A surface that mixes long charged side chains with exposed hydrophobic ones sets an antibody a double problem: it must cover the nonpolar patches without stripping water from charges it cannot pair. The site here, formed by helices and adjoining loops of a bacterial transcriptional regulator, is such a surface.

The target sequence is: MPTISMFYGILVAMYVLDIEKHHSPHIHVRYNEFNIVLGIPEGNVLDGSIPARQMKLVQAWIELHREDLMADWILASSGQTPFKIDPLR

The starting Fv, numbered sequentially along each chain, is: VH: EVQLVQSGAEVKKPGASVKVSCKASGYNFTDYIIHWVRQAPGQGLEWIGGILPEFGLEKYRQKFQGRVTMTADTSTSTVYMELSSLRSEDTAVYYCARLVFFLFSLDDDDAREVWGQGTLVTVSS VL: DVQVTQSPSSLSASVGDRVTITCRSSQSVSTLNGKNYLSWYLHKPGKAPQLLIYEASNRASGVPDRFSGSGSGTDFTLTISSLQPEDFATYYCMQYFSFPLTFGQGTKVEIK

Computed backbone of the complex, before any changes:
Amino acid sequence: MPTISMFYGILVAMYVLDIEKHHSPHIHVRYNEFNIVLGIPEGNVLDGSIPARQMKLVQAWIELHREDLMADWILASSGQTPFKIDPLR
Amino acid sequence: EVQLVQSGAEVKKPGASVKVSCKASGYNFTDYIIHWVRQAPGQGLEWIGGILPEFGLEKYRQKFQGRVTMTADTSTSTVYMELSSLRSEDTAVYYCARLVFFLFSLDDDDAREVWGQGTLVTVSS
Amino acid sequence: DVQVTQSPSSLSASVGDRVTITCRSSQSVSTLNGKNYLSWYLHKPGKAPQLLIYEASNRASGVPDRFSGSGSGTDFTLTISSLQPEDFATYYCMQYFSFPLTFGQGTKVEIK
Repeated sequence: MPTISMFYGILVAMYVLDIEKHHSPHIHVRYNEFNIVLGIPEGNVLDGSIPARQMKLVQAWIELHREDLMADWILASSGQTPFKIDPLR
Repeated sequence: EVQLVQSGAEVKKPGASVKVSCKASGYNFTDYIIHWVRQAPGQGLEWIGGILPEFGLEKYRQKFQGRVTMTADTSTSTVYMELSSLRSEDTAVYYCARLVFFLFSLDDDDAREVWGQGTLVTVSS
Repeated sequence: DVQVTQSPSSLSASVGDRVTITCRSSQSVSTLNGKNYLSWYLHKPGKAPQLLIYEASNRASGVPDRFSGSGSGTDFTLTISSLQPEDFATYYCMQYFSFPLTFGQGTKVEIK
């Protein structure tokens, strides 16, 4: 499972060929014991949860990187490794 | 209710800096990006950048990179935009705004977009 | 950067006229789920811009029904079904799919 970014203790990953469970573009996000699946580029919740503060951070990060996230999705859904995206600073 | 109140007009010489303030009231200041947009005489609207006050997270249009700095003071609910190395083409009205579409604001259709009254910055020798 | 281009640059119209303004982006500002990251603004001299439409078709709070938006992908339209005296202004589209946020060059709607 490729990690595409990490910031403030949040891990963001995009699975290669992960289309069987969720057909729409998405990322997997982990913070401590919490896991969430967020749609991209919209940032909507598909499954799971994380604390509100971390939700704001991830959603801000998504809005800053919509183009890069969609480019990574195209790579991952075609079986290629997505590239790293700049973290929040 | 929700208000953004900007500092007054400024007259500057080329090469100087200007710092425009934007004081927010009537909402949770840290939850929304404050954007800056300008309009030069006879020109359209131009986005300069934005800042998310809670984290000091900032993004600037590339043409302003290196000349603009946005900061937030959460204790006074105030955002500042400083533009340095002023040129005559920087003469414009500068607006701060809370735009509706950031951070899931589109799910809060009742949230209003709010603009400051504008600050005229004149750069002349 | 995503550029947005408006047409026409200006137009003259009378009260009661139907007005149509188009906006074209240099790349899609729409998602696979059909969300459109395109807004329309009204701007009058000496006043702050006023949001009319967001997500291409949603009227902002307090905006009259005569304003409507449509389109997807790269092609968007603002329609004023029956122009009123207060509607003479400059109109801008703006994309917010990606940073930097970018405005169209504006369409000036004039009397006559």

All structures and outcomes here come from computation, and none from experiment. Each mutant is compared with its parent, the best design at that point.

At the outset, VH Asp31 and Glu54 form salt bridges with target Lys56, and Glu54 also pairs with Arg53. CDR-H3 lies against target Gln59, Ala60 and Glu63, CDR-L3 continues along that helix to Glu67, and CDR-L1 reaches the target loops bearing Pro25 and Glu42.

VL Tyr37Phe, in CDR-L1, is predicted to be strongly deleterious. The tyrosine rests against target Arg66, and without its hydroxyl the Fv cannot be placed reliably. This suggests that the hydroxyl has a polar role in these charged surroundings.

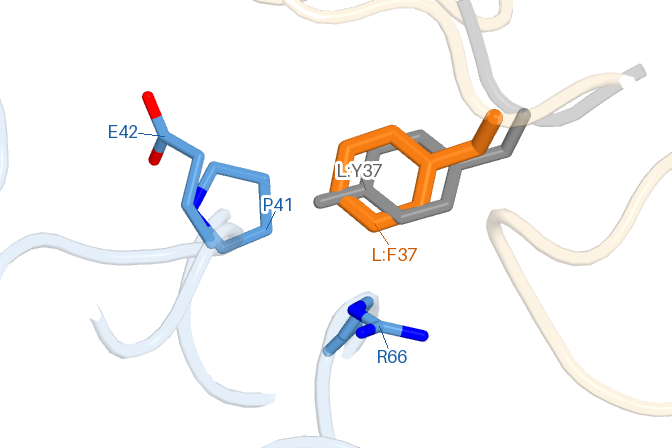
VL Tyr37Phe is shown with the old side chain gray, the new one orange, and target Pro41, Glu42 and Arg66 blue. Dashes in these pictures mark polar contacts in a single prediction; the text follows the consensus of the predictions, so the two can differ.

VH Phe102Asn, in CDR-H3, is expected to hurt badly. The ring lies against target Glu63, and the mutant has no dependable pose. A small amide probably cannot replace that broad packing surface.

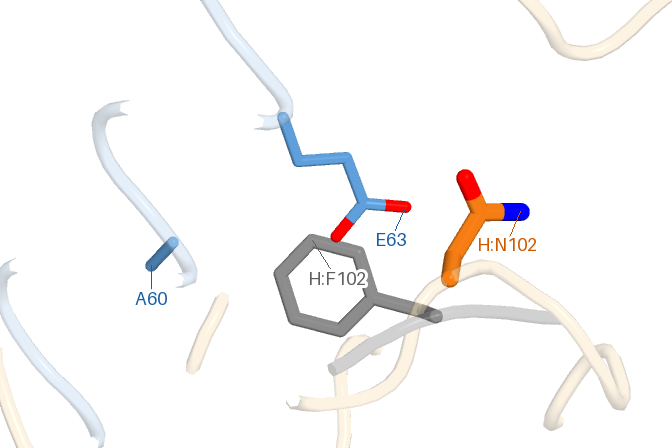
VH Phe102Asn is shown with target Ala60 and Glu63.

Next door, VH Leu103Val is predicted to diminish binding. The leucine contacts target Gln59 and Ala60 while its backbone hydrogen-bonds to Glu63. Valine leaves the docking uncertain, perhaps because it is shorter and branches close to that backbone.

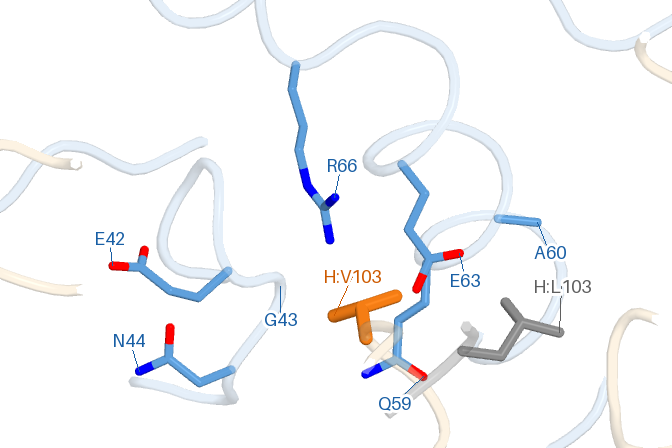
VH Leu103Val appears with target residues including Gln59, Ala60 and Glu63.

VH Asp107Asn is predicted to be beneficial, and this mutant becomes the parent. Neither residue keeps a contact with the target, so the contacts do not explain the gain. Removing a charge from an acidic stretch of CDR-H3 may act indirectly.

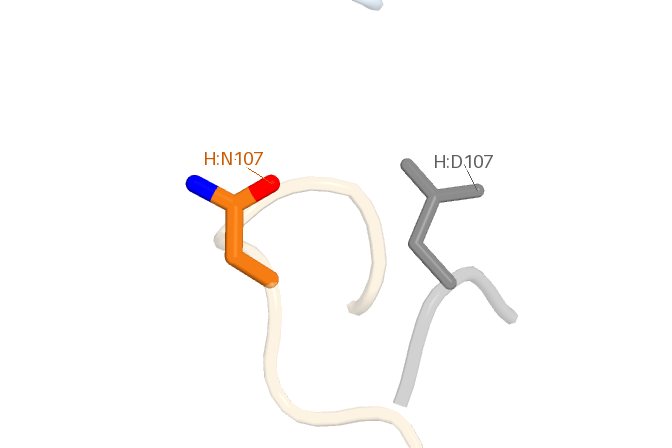
VH Asp107Asn is shown with the old binder laid onto the new pose and no target residue close enough to draw.

VL Leu32Phe, in CDR-L1, is expected to hurt. Both side chains touch target Pro25, but the backbone hydrogen bond from VL Phe97 to target Arg66 disappears. The larger ring may shift how VL sits.

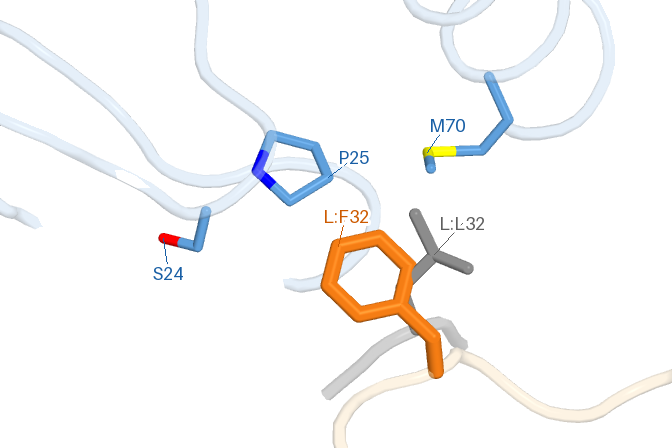
VL Leu32Phe is drawn with target Ser24, Pro25 and Met70.

VH Thr30Val/Leu57Asn is predicted to diminish binding sharply. In the parent, Thr30 of CDR-H1 only grazes target Lys56, whereas Leu57 of CDR-H2 meets target Leu88. The mutant has no reliable pose. Losing the leucine pairing is a plausible cause, but neither mutation is tested alone.

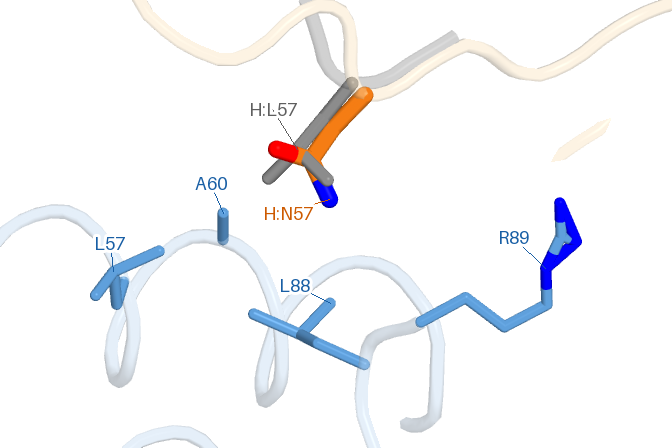
VH Leu57Asn is laid onto the earlier design's pose, with target Leu57, Ala60, Leu88 and Arg89.

VH Phe55Asp/VL Gln27Lys is predicted to be highly deleterious. Phe55 of CDR-H2 covers target Arg53, Lys56 and Leu57, and Gln27 of CDR-L1 hydrogen-bonds to target Glu67. Both new charges look complementary, yet no convincing complex emerges. They apparently fail to repay the lost packing or hydrogen bonding, though either mutation could be responsible.

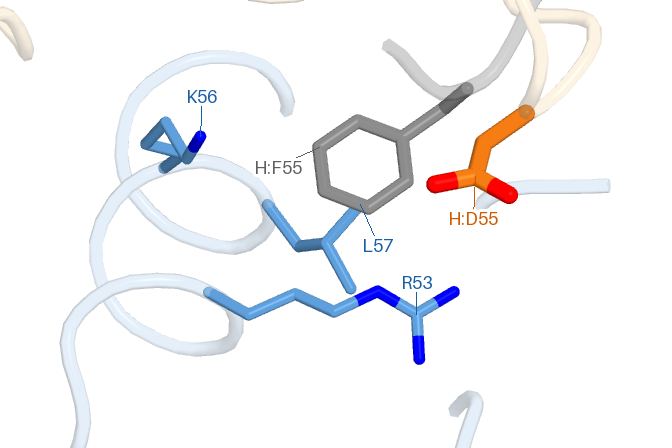
VH Phe55Asp is shown with target Arg53, Lys56 and Leu57.

VH Leu103Val/VL Ser98Phe is expected to hurt considerably. In the parent, the leucine contacts target Gln59 and Glu63, and the CDR-L3 serine sits against target Glu67. The mutant's placement is unresolved. Valine is already unfavorable alone in the starting design, and a bulky ring beside Glu67 may add crowding.

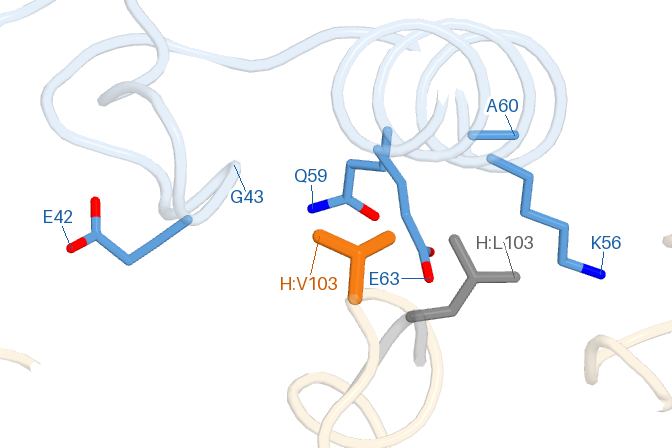
VH Leu103Val appears with target residues including Lys56, Gln59, Ala60 and Glu63.

VL Phe99Ile, in CDR-L3, is predicted to be neutral, and the parent stays. Isoleucine keeps the contact with target Leu64 but gives up Glu63, and the VL Phe97 backbone loses its bond to target Arg66. Hydrophobic cover of Leu64 may be what matters most here.

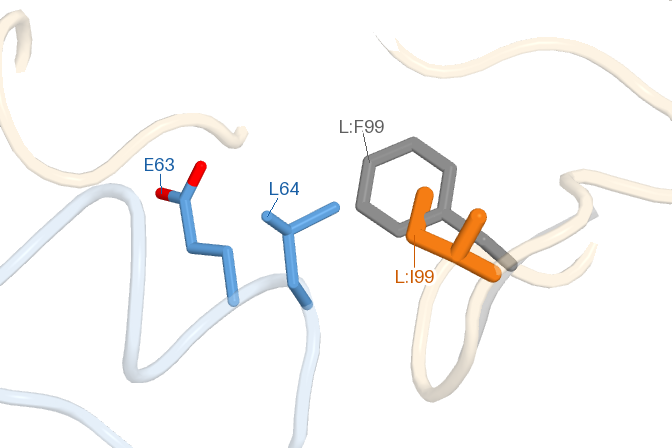
VL Phe99Ile is drawn with target Glu63 and Leu64.

VL Thr31Ser/Ser98Ala is predicted to boost binding greatly, and both mutations join VH Asp107Asn in the new parent. In CDR-L1, Ser31 retains the contact with target Pro41 and the hydrogen bond to Glu42, though it no longer packs against Glu42. Ala98 still touches target Glu67.

The gains appear nearby: VL Leu32 reaches target Met70, and VL Asn33 settles against target Glu42 and hydrogen-bonds to the backbone of Ile40. Trimming a methyl and a hydroxyl may let VL seat more closely, but the credit cannot be divided between them.

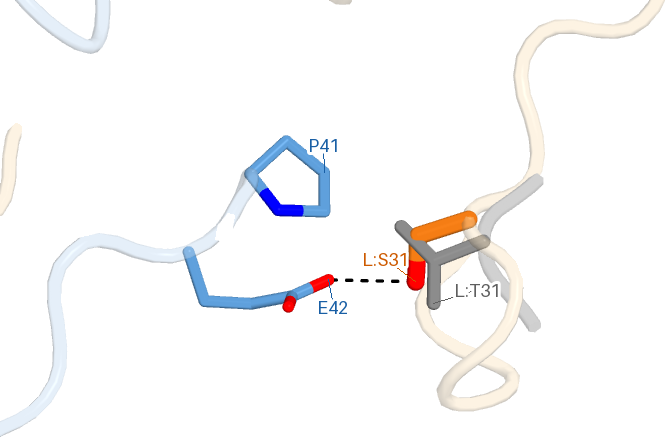
VL Thr31Ser is shown with target Pro41 and Glu42.

VH Leu103Tyr is predicted to be deleterious. The parent's backbone hydrogen bond to target Glu63 gives way to glancing contact with Gln59 and Glu63. The ring probably fits poorly where the main chain needs to approach the helix.

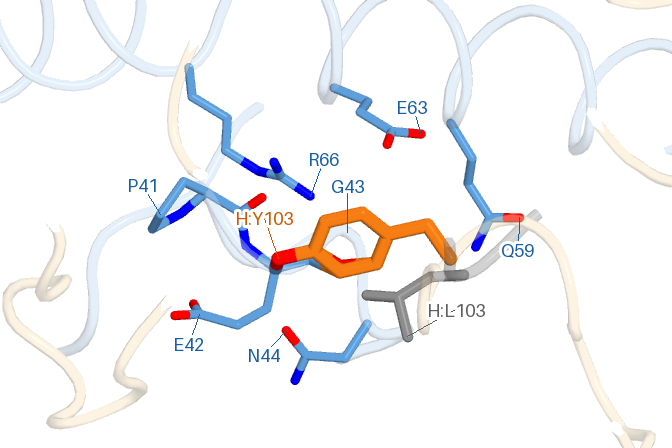
VH Leu103Tyr appears with target residues including Gln59, Glu63 and Arg66.

VH Lys59Ser, in CDR-H2, is expected to hurt severely. Lysine lies against target Leu64, which serine hardly reaches, and VH Phe55 also loses contact with target Lys56. The lysine's value probably lies in its long aliphatic stem.

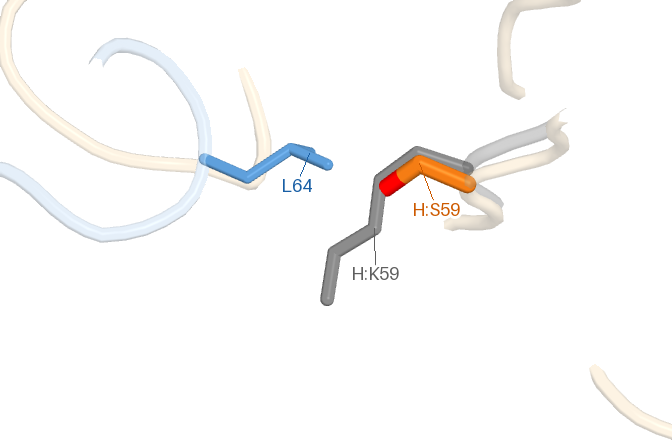
VH Lys59Ser is drawn with target Leu64.

VH Leu103His is predicted to diminish binding greatly. The backbone bond to target Glu63 goes, and histidine makes no lasting contact. Taken with valine and tyrosine, this suggests that leucine's particular shape helps position the loop.

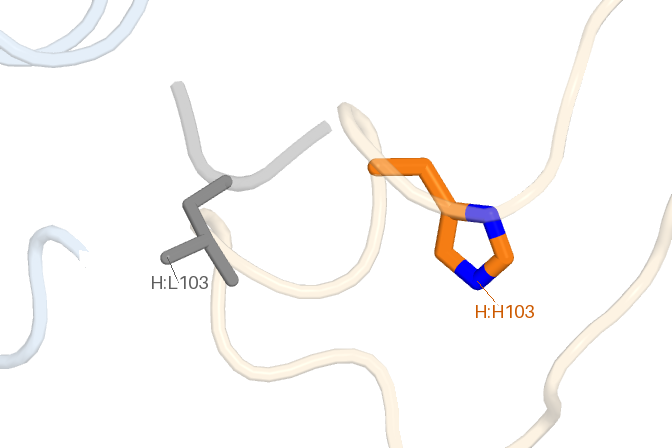
VH Leu103His is shown with the old binder laid onto the new pose and no target residue within drawing range.

VL Leu32Phe, made on the present parent, is predicted to be strongly deleterious. The ring keeps target Pro25 but trades Met70 for Ser24. VL Asn33 loses its bond to target Ile40, and both it and VL Tyr37 lose packing against target Glu42, as though the extra bulk unseats CDR-L1.

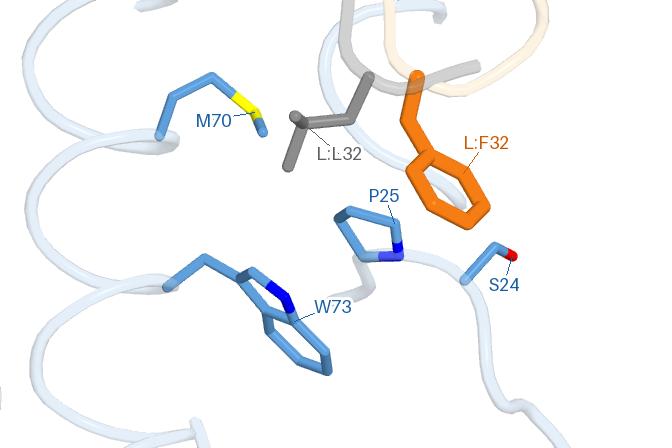
VL Leu32Phe is shown with target Ser24, Pro25, Met70 and Trp73.

VL Leu32Phe/Lys35Asn is expected to hurt. Here the ring keeps target Pro25 and Met70 and adds Trp73 and Ile74. Asn35, also in CDR-L1, preserves the lysine's contact with target Glu42 and adds a hydrogen bond to it. Asparagine may soften the cost of the ring, but these richer contacts do not explain why the mutant trails its parent.

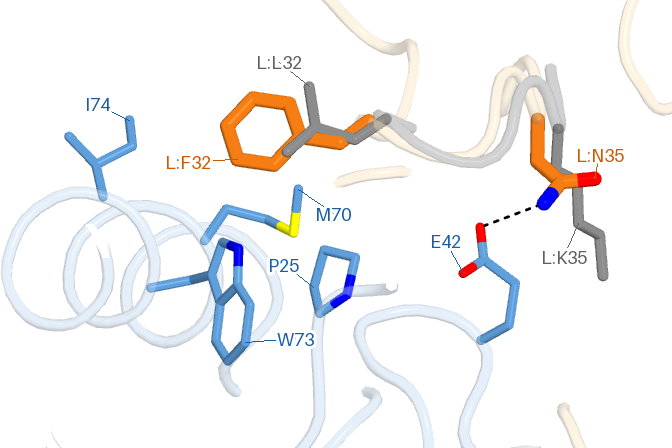
VL Leu32Phe/Lys35Asn appears with target Pro25, Glu42, Met70, Trp73 and Ile74.

VH Leu99Arg/VL Tyr37Phe is predicted to be neutral and is not carried forward. Neither residue at VH 99, in CDR-H3, holds a target contact. Phe37 keeps the tyrosine's packing against target Pro41, Glu42 and Arg66 but lacks its hydrogen bond to Glu42. VH Phe55 also loses target Lys56, and VL Asn33 loses its bond to target Ile40 and its packing against Glu42. The contrast with Tyr37Phe alone could reflect a more tolerant parent or compensation by the arginine; the contacts do not settle it.

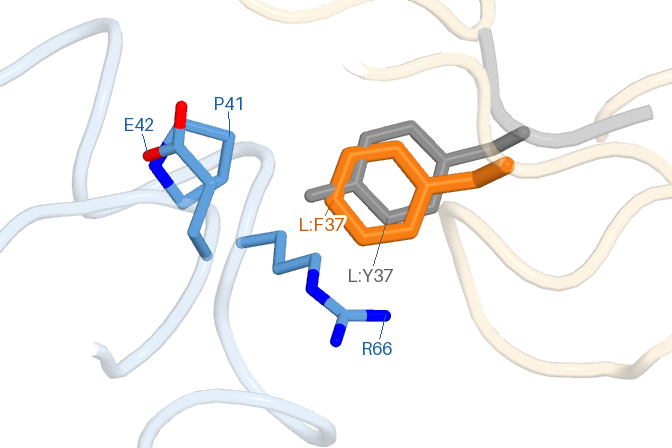
VL Tyr37Phe is drawn with target Pro41, Glu42 and Arg66.

The best design overall carries VH Asp107Asn and VL Thr31Ser/Ser98Ala. Its interface is modelled with confidence, and it is predicted to bind far better than the starting Fv.

Its sequence is: VH: EVQLVQSGAEVKKPGASVKVSCKASGYNFTDYIIHWVRQAPGQGLEWIGGILPEFGLEKYRQKFQGRVTMTADTSTSTVYMELSSLRSEDTAVYYCARLVFFLFSLNDDDAREVWGQGTLVTVSS VL: DVQVTQSPSSLSASVGDRVTITCRSSQSVSSLNGKNYLSWYLHKPGKAPQLLIYEASNRASGVPDRFSGSGSGTDFTLTISSLQPEDFATYYCMQYFAFPLTFGQGTKVEIK

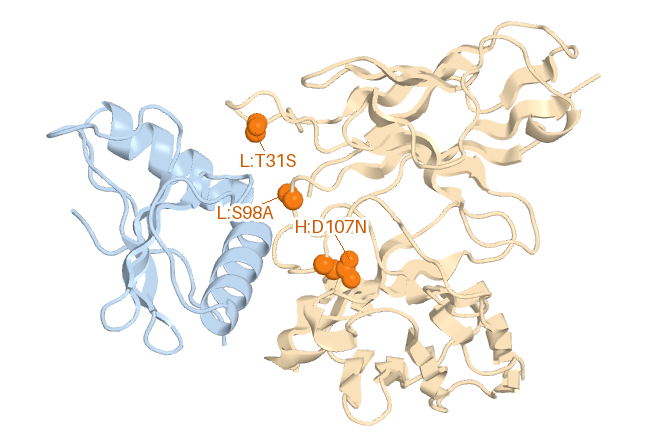
The final complex is shown with the target pale blue, the binder pale orange, and side chains that differ from the start as orange spheres.

Against this target, the predictions favor a VH that supplies nonpolar surface even beside charged residues: Phe55 over target Arg53, Lys56 and Leu57, Phe102 against Glu63, the long Lys59 against Leu64, and VH Leu57 against target Leu88. The evidence for VH 55 and 57 comes only from paired mutations. Leucine is preferred at VH 103, where the backbone bonds to target Glu63, and asparagine over aspartate at VH 107. The salt bridges from VH Asp31 and Glu54 persist, though they are never tested.

In VL, the predictions favor the small pair Ser31 and Ala98, leucine at 32 against target Pro25 and Met70, and hydrogen-bonding side chains at 31, 33 and 37 around target Glu42. VL 99 accepts either phenylalanine or isoleucine against target Leu64. The changes to avoid are replacing the VH packing residues with short polar ones, and putting rings at VL 32 or VH 103, even where a ring reaches more of the target.